# Fitting a nanobody to the loops of a probable dUTPase

The surface this nanobody covers is made mostly of loops, with a glutamate-rich stretch of helix at one edge. It offers exposed backbone for hydrogen bonds, a small nonpolar patch around a methionine, and several arginines. It belongs to a probable deoxyuridine 5'-triphosphate nucleotidohydrolase, or dUTPase.

Target sequence: MRGSALLNRGEIKKLVEEEGLIMGYIDLETQLQPAGFDLSLAEVHEYLDAGSVDFSNAERRLPRTRPLQPDGEGWYRLPRGCYLIVYNEAVRIPLDLVAIARSRSTILRCGASIGTAVWDPGYEGRSSSLLVVHNPRGIRLRRNARVTQLLFLRVRGVEEGYRGAYQRERLEG

Starting nanobody: QLQLVESGGGLVQAGGSMRLSCAASRNIAQIKVGWHRQAPGKQRELVAKIVAKKTTYADSVKGRFTISRDNTKNTVYLQMNSLKVEDTAVYYCAAYDYHEEETYWGQGTQVTVSS

All structures and outcomes here are computed, so every change in binding is a prediction rather than a measurement. Each candidate makes one swap in the reference, meaning the best design so far, and is compared with it. Residues are numbered sequentially along each chain, without an antibody numbering scheme.

## The loop around target Met23 and its neighbouring helix

The first candidate is p.Gln30Val, in the binding loop CDR1. The binder's Gln30 lies against target Gly24 and Tyr25 and hydrogen-bonds to their backbone. This candidate ranks far lower than the starting design, and it has no reliable placement on the target. Valine is short and has no polar side-chain atoms, so the loss of those hydrogen bonds is a likely cause.

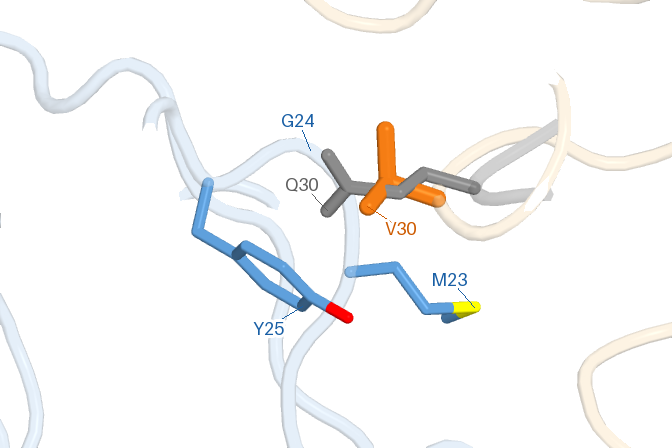
The p.Gln30Val swap, with the old side chain in gray, the new one in orange, and target Met23, Gly24 and Tyr25 in blue. These views use one predicted model apiece and draw its polar contacts as dashes; only those that persist from model to model count as bonds in the text.

In CDR3, p.Tyr98Asp replaces a ring that rests on target Met23, Ala90 and Leu171. The swap is predicted to weaken binding greatly. The modelled complex is too uncertain to read contacts from, but a small, charged side chain is probably a poor cover for these nonpolar residues.

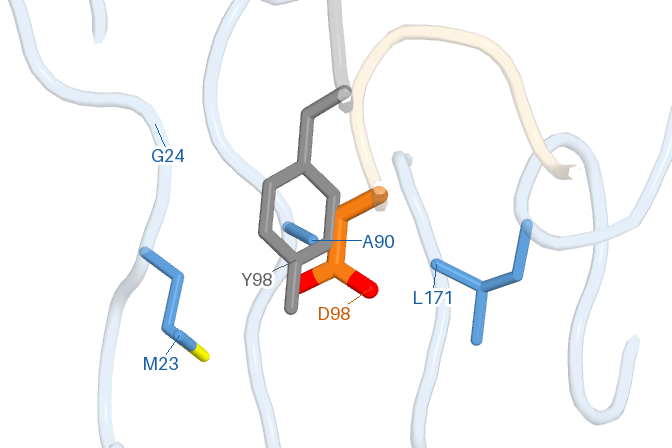
The p.Tyr98Asp swap beside target Met23, Gly24, Ala90 and Leu171.

Next comes p.Ala52Tyr, in CDR2, where the alanine only brushes target Val16 through Gly20 and Met23. It ranks much lower, with no dependable binding geometry. Alanine's light contacts may reflect a close approach that leaves no room for a ring.

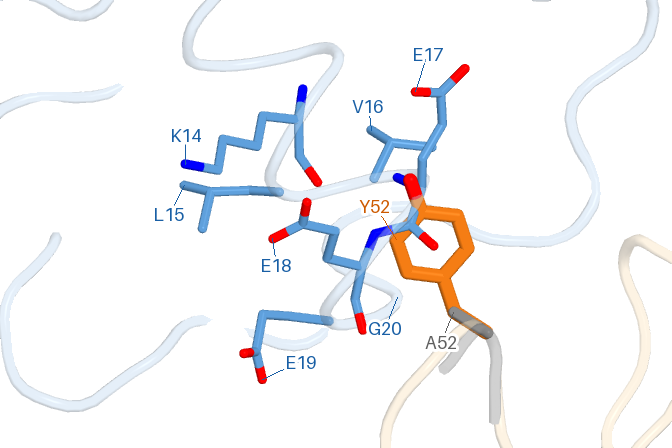
The p.Ala52Tyr variant laid onto the reference pose, with target Lys14 through Gly20.

The swap p.His99Leu changes a CDR3 histidine that hydrogen-bonds to the backbone of target Gly24 and to Asn88, against which it also leans. Predicted binding weakens sharply, and the nanobody's position becomes uncertain. Leucine offers similar bulk without side-chain hydrogen bonds, which suggests that this site needs polar atoms.

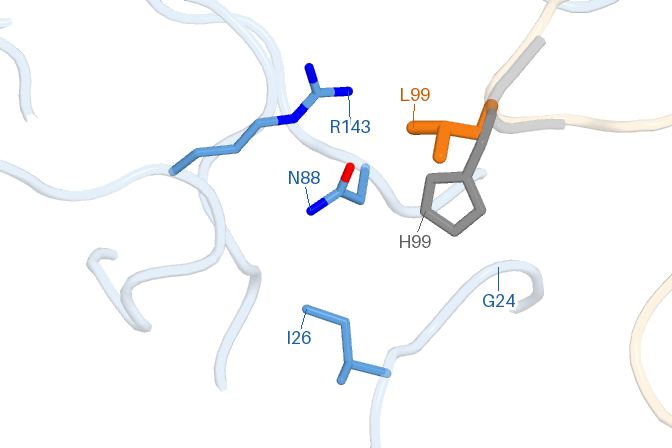
The p.His99Leu swap among target Gly24, Ile26, Asn88 and Arg143.

At the helix, p.Lys53Thr alters a lysine that lies along target Glu18 and shares a backbone-to-backbone hydrogen bond with it. The candidate ranks lower and yields no trustworthy pose. Threonine could in principle keep the backbone bond, so the cost may come from its branched shape, or from losing a long, positive side chain beside an acidic surface.

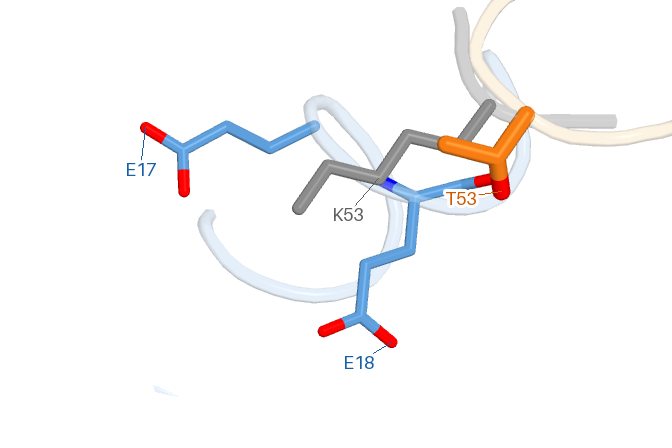
The p.Lys53Thr swap next to target Glu17 and Glu18.

With p.Gln30Trp, a large aromatic group replaces the glutamine bonded to the backbone of target Gly24 and Tyr25. It ranks far lower, and no clear arrangement emerges. Since both small valine and bulky tryptophan fare badly, glutamine's slender reach and amide tip probably matter more than volume.

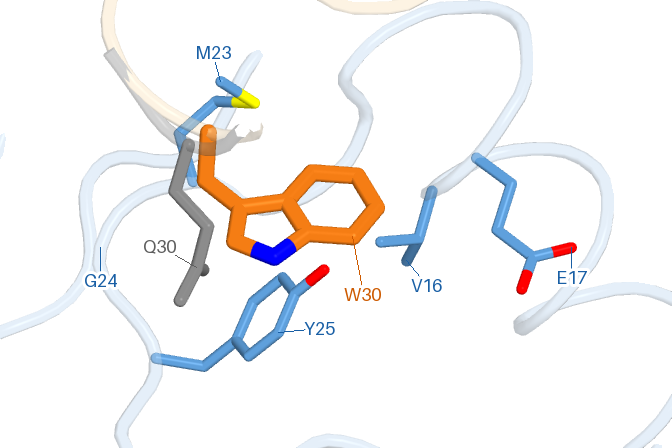
The p.Gln30Trp variant laid onto the reference pose, with target Val16, Glu17, Met23, Gly24 and Tyr25.

## CDR1 and the charged rim

One position along, p.Ile31Phe changes a binder isoleucine that only grazes target Met23. The swap is predicted to strengthen binding greatly, and Phe31 is carried forward in the new reference.

The phenylalanine also makes only glancing contact with Met23, but other contacts shift. The backbone of binder His99 gains a hydrogen bond to target Arg126, and binder Lys32 no longer sits near the like charge of target Arg168. Meanwhile, binder His99 and Tyr96 lose their bonds to the backbone of target Gly24 and Glu172, respectively. The ring may act indirectly by settling the nanobody's loops, though the contacts alone do not explain so large a gain.

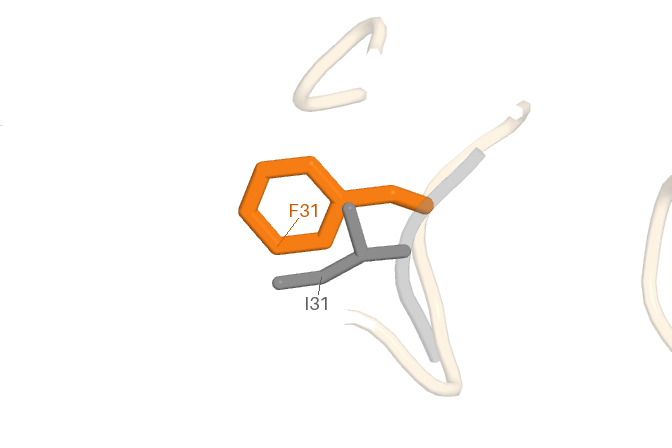
The p.Ile31Phe swap, with no target residue close enough to be drawn.

The candidate p.Lys32Phe puts the same ring next door, replacing a lysine in faint contact with target Glu124 and Leu171. It ranks much lower than the new reference and cannot be placed with confidence. Those sparse contacts give little explanation, although a rigid, nonpolar ring may sit badly near the target's charged residues.

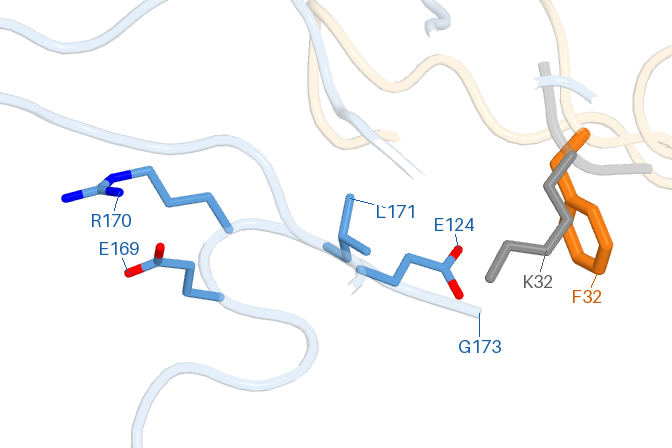
The p.Lys32Phe swap with target Glu124, Glu169, Arg170, Leu171 and Gly173.

In p.Glu101Met, the outgoing CDR3 glutamate rests against target Arg126 and forms a salt bridge with it. This swap is predicted to weaken binding. Methionine settles against target Arg170 instead, and binder His99 loses its backbone bond to Arg126. Binder Lys32 is again near target Arg168, while binder Tyr96 regains its bond to target Glu172. The new contacts apparently cannot make up for the lost charge pair.

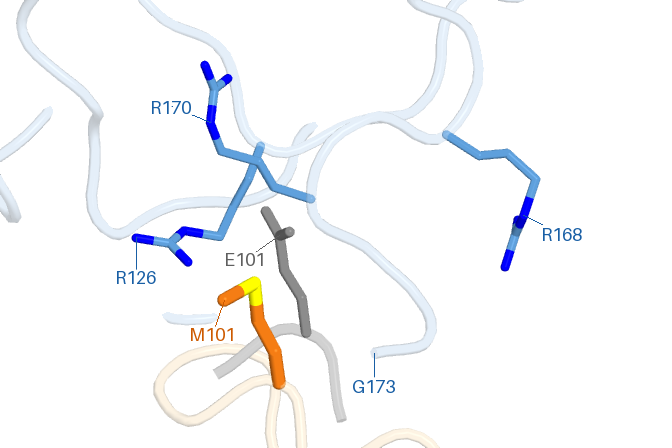
The p.Glu101Met swap with target Arg126, Arg168, Arg170 and Gly173.

## Side chains around target Met23 and Arg92

Back in CDR2, p.Val51Tyr enlarges a valine that nestles against target Met23 and Arg92. The candidate ranks far lower, and its docking is unresolved. A compact side chain probably fills this space already, so tyrosine would crowd it.

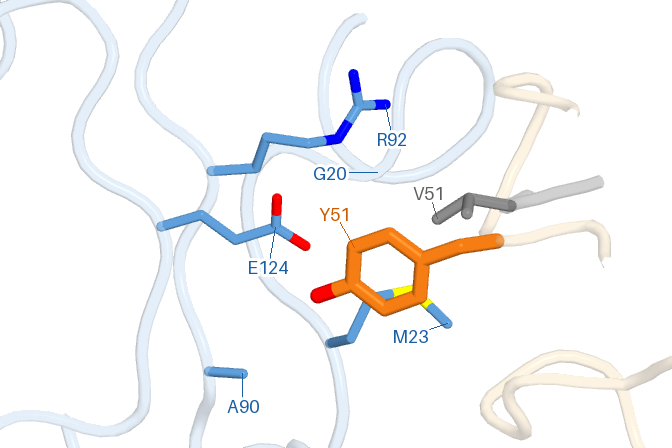
The p.Val51Tyr swap among target Gly20, Met23, Ala90, Arg92 and Glu124.

The swap p.Phe31Tyr adds a hydroxyl to the ring that skims target Met23. It ranks lower than the reference. Tyrosine touches Met23 just as lightly, but binder His99 loses its backbone bond to target Arg126, and binder Lys32 returns to the vicinity of target Arg168. This undoes part of the shift seen with phenylalanine, suggesting that the hydroxyl disturbs the loop arrangement.

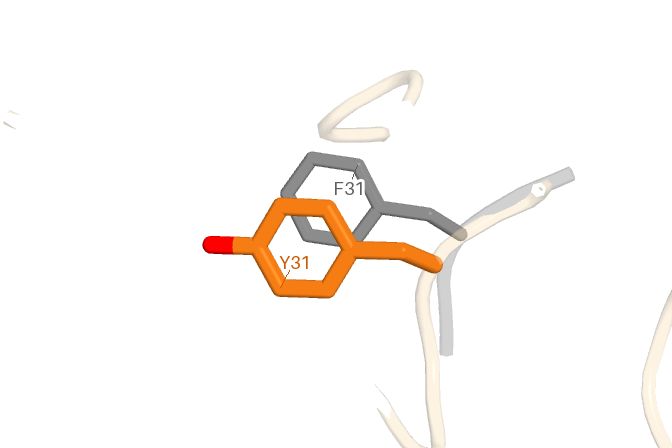
The p.Phe31Tyr swap, with no target residue near enough to show.

With p.Tyr98Leu, the binder gives up a tyrosine that now covers target Met23 and Ala90 and hydrogen-bonds to Glu124. Binding is predicted to weaken greatly, and no reliable complex results. Leucine is nonpolar yet suffers a large drop, as aspartate does, so the site seems to need tyrosine's broad ring, its hydroxyl, or both.

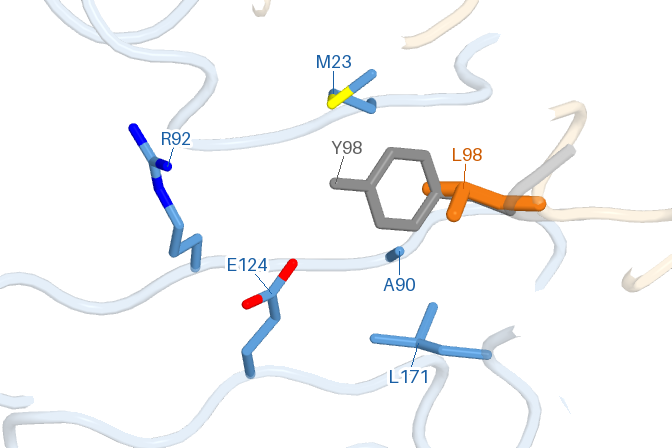
The p.Tyr98Leu swap with target Met23, Ala90, Arg92, Glu124 and Leu171.

## Target Asn88 and the margins of the interface

The candidate p.His99Asn exchanges a ring for a small amide. In the reference, the histidine presses against target Asn88 and hydrogen-bonds to it, while its backbone bonds to target Arg126. This candidate ranks far higher and becomes the reference, carrying both Phe31 and Asn99.

Asparagine tucks against target Gly24, hydrogen-bonds to the backbone of Gly24 and Asn88, and keeps the link to Arg126. Binder Tyr98 also gains contact with target Arg92. An amide can both donate and accept hydrogen bonds, and it likely matches this exposed backbone better than histidine does. That reading also fits the poor result with leucine, whose side chain can do neither.

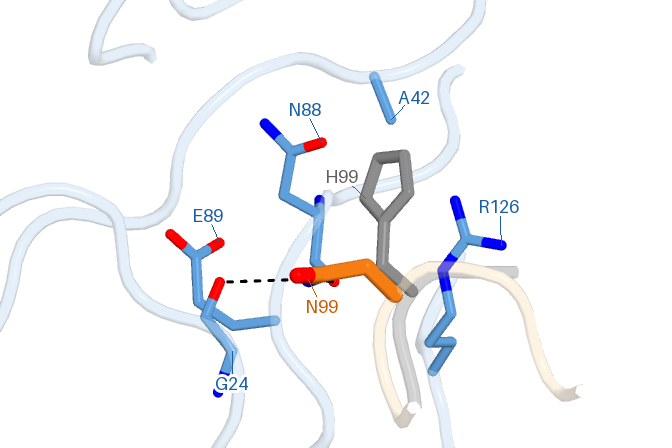
The p.His99Asn swap among target Gly24, Ala42, Asn88, Glu89 and Arg126.

In CDR1, p.Phe31Leu trims the side chain that still scarcely reaches target Met23. Predicted binding weakens. Leucine keeps that faint touch, but binder Val51 and Tyr98 lose contact with target Arg92. Binder Lys54 also stops resting on target Glu19 and sits near the like charge of Arg92. With isoleucine, tyrosine and leucine all ranking below phenylalanine, a plain aromatic ring may best support the surrounding loops.

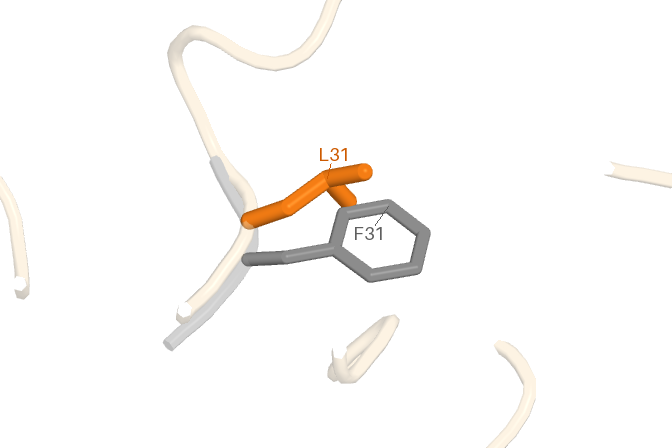
The p.Phe31Leu swap, with no target residue within drawing distance.

The swap p.Tyr96Phe removes the hydroxyl from a CDR3 tyrosine that has no consistent target contact in the reference. It ranks lower. The phenylalanine meets target Leu171, but packing is lost between binder Tyr98 and target Arg92, and between binder Glu101 and target Arg126. The hydroxyl may help position CDR3, so that a local contact comes at the expense of others.

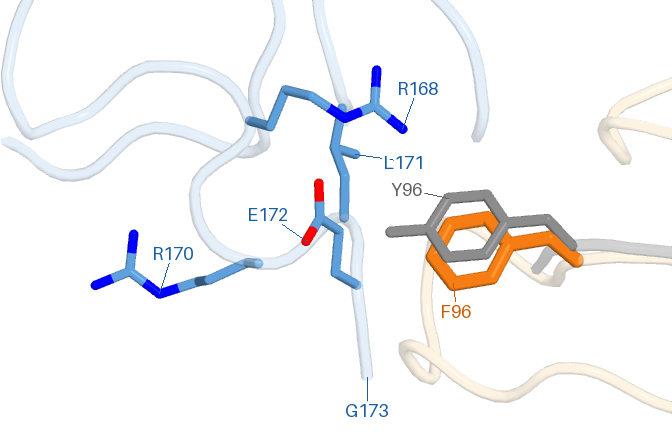
The p.Tyr96Phe swap with target Arg168 and Arg170 through Gly173.

## What this surface wants from a binder

The best design overall is p.Ile31Phe/p.His99Asn. It ranks far higher than the starting nanobody, and its interface is predicted with confidence.

Final sequence: QLQLVESGGGLVQAGGSMRLSCAASRNIAQFKVGWHRQAPGKQRELVAKIVAKKTTYADSVKGRFTISRDNTKNTVYLQMNSLKVEDTAVYYCAAYDYNEEETYWGQGTQVTVSS

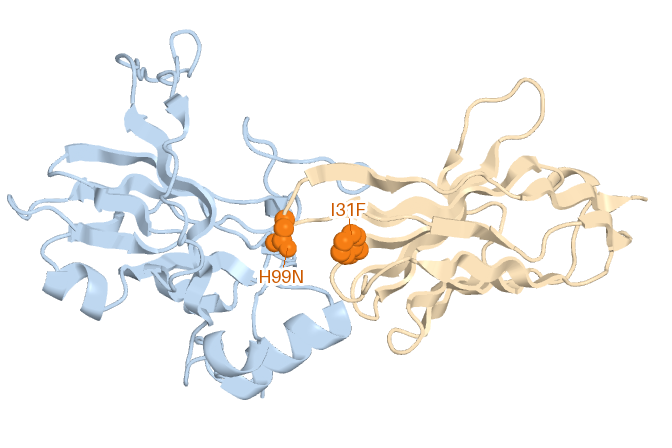
The whole final complex, with the target in pale blue, the binder in pale orange, and the side chains changed by p.Ile31Phe/p.His99Asn as orange spheres.

The predictions favor amide side chains facing the target's exposed backbone: binder Gln30 at target Gly24 and Tyr25, and binder Asn99 at target Gly24 and Asn88. Over target Met23 and Arg92, they favor the binder's compact Val51 and aromatic Tyr98, which also covers target Ala90.

Complementary charges complete the modelled interface. Binder Lys53 and Lys54 make backbone hydrogen bonds with target Glu18, and salt bridges join binder Lys54 to target Glu19 and binder Glu101 to target Arg126. The binder's Phe31 and Tyr96 are preferred despite little direct contact, probably because they shape the loops.

The same predictions argue against aromatic bulk at binder positions 30, 32, 51 and 52, against nonpolar replacements at 30, 99 and 101, and against shortening Lys53 or Tyr98. They favor keeping the backbone hydrogen bonds and charge pairs intact, and judging each swap by its effect across the whole interface.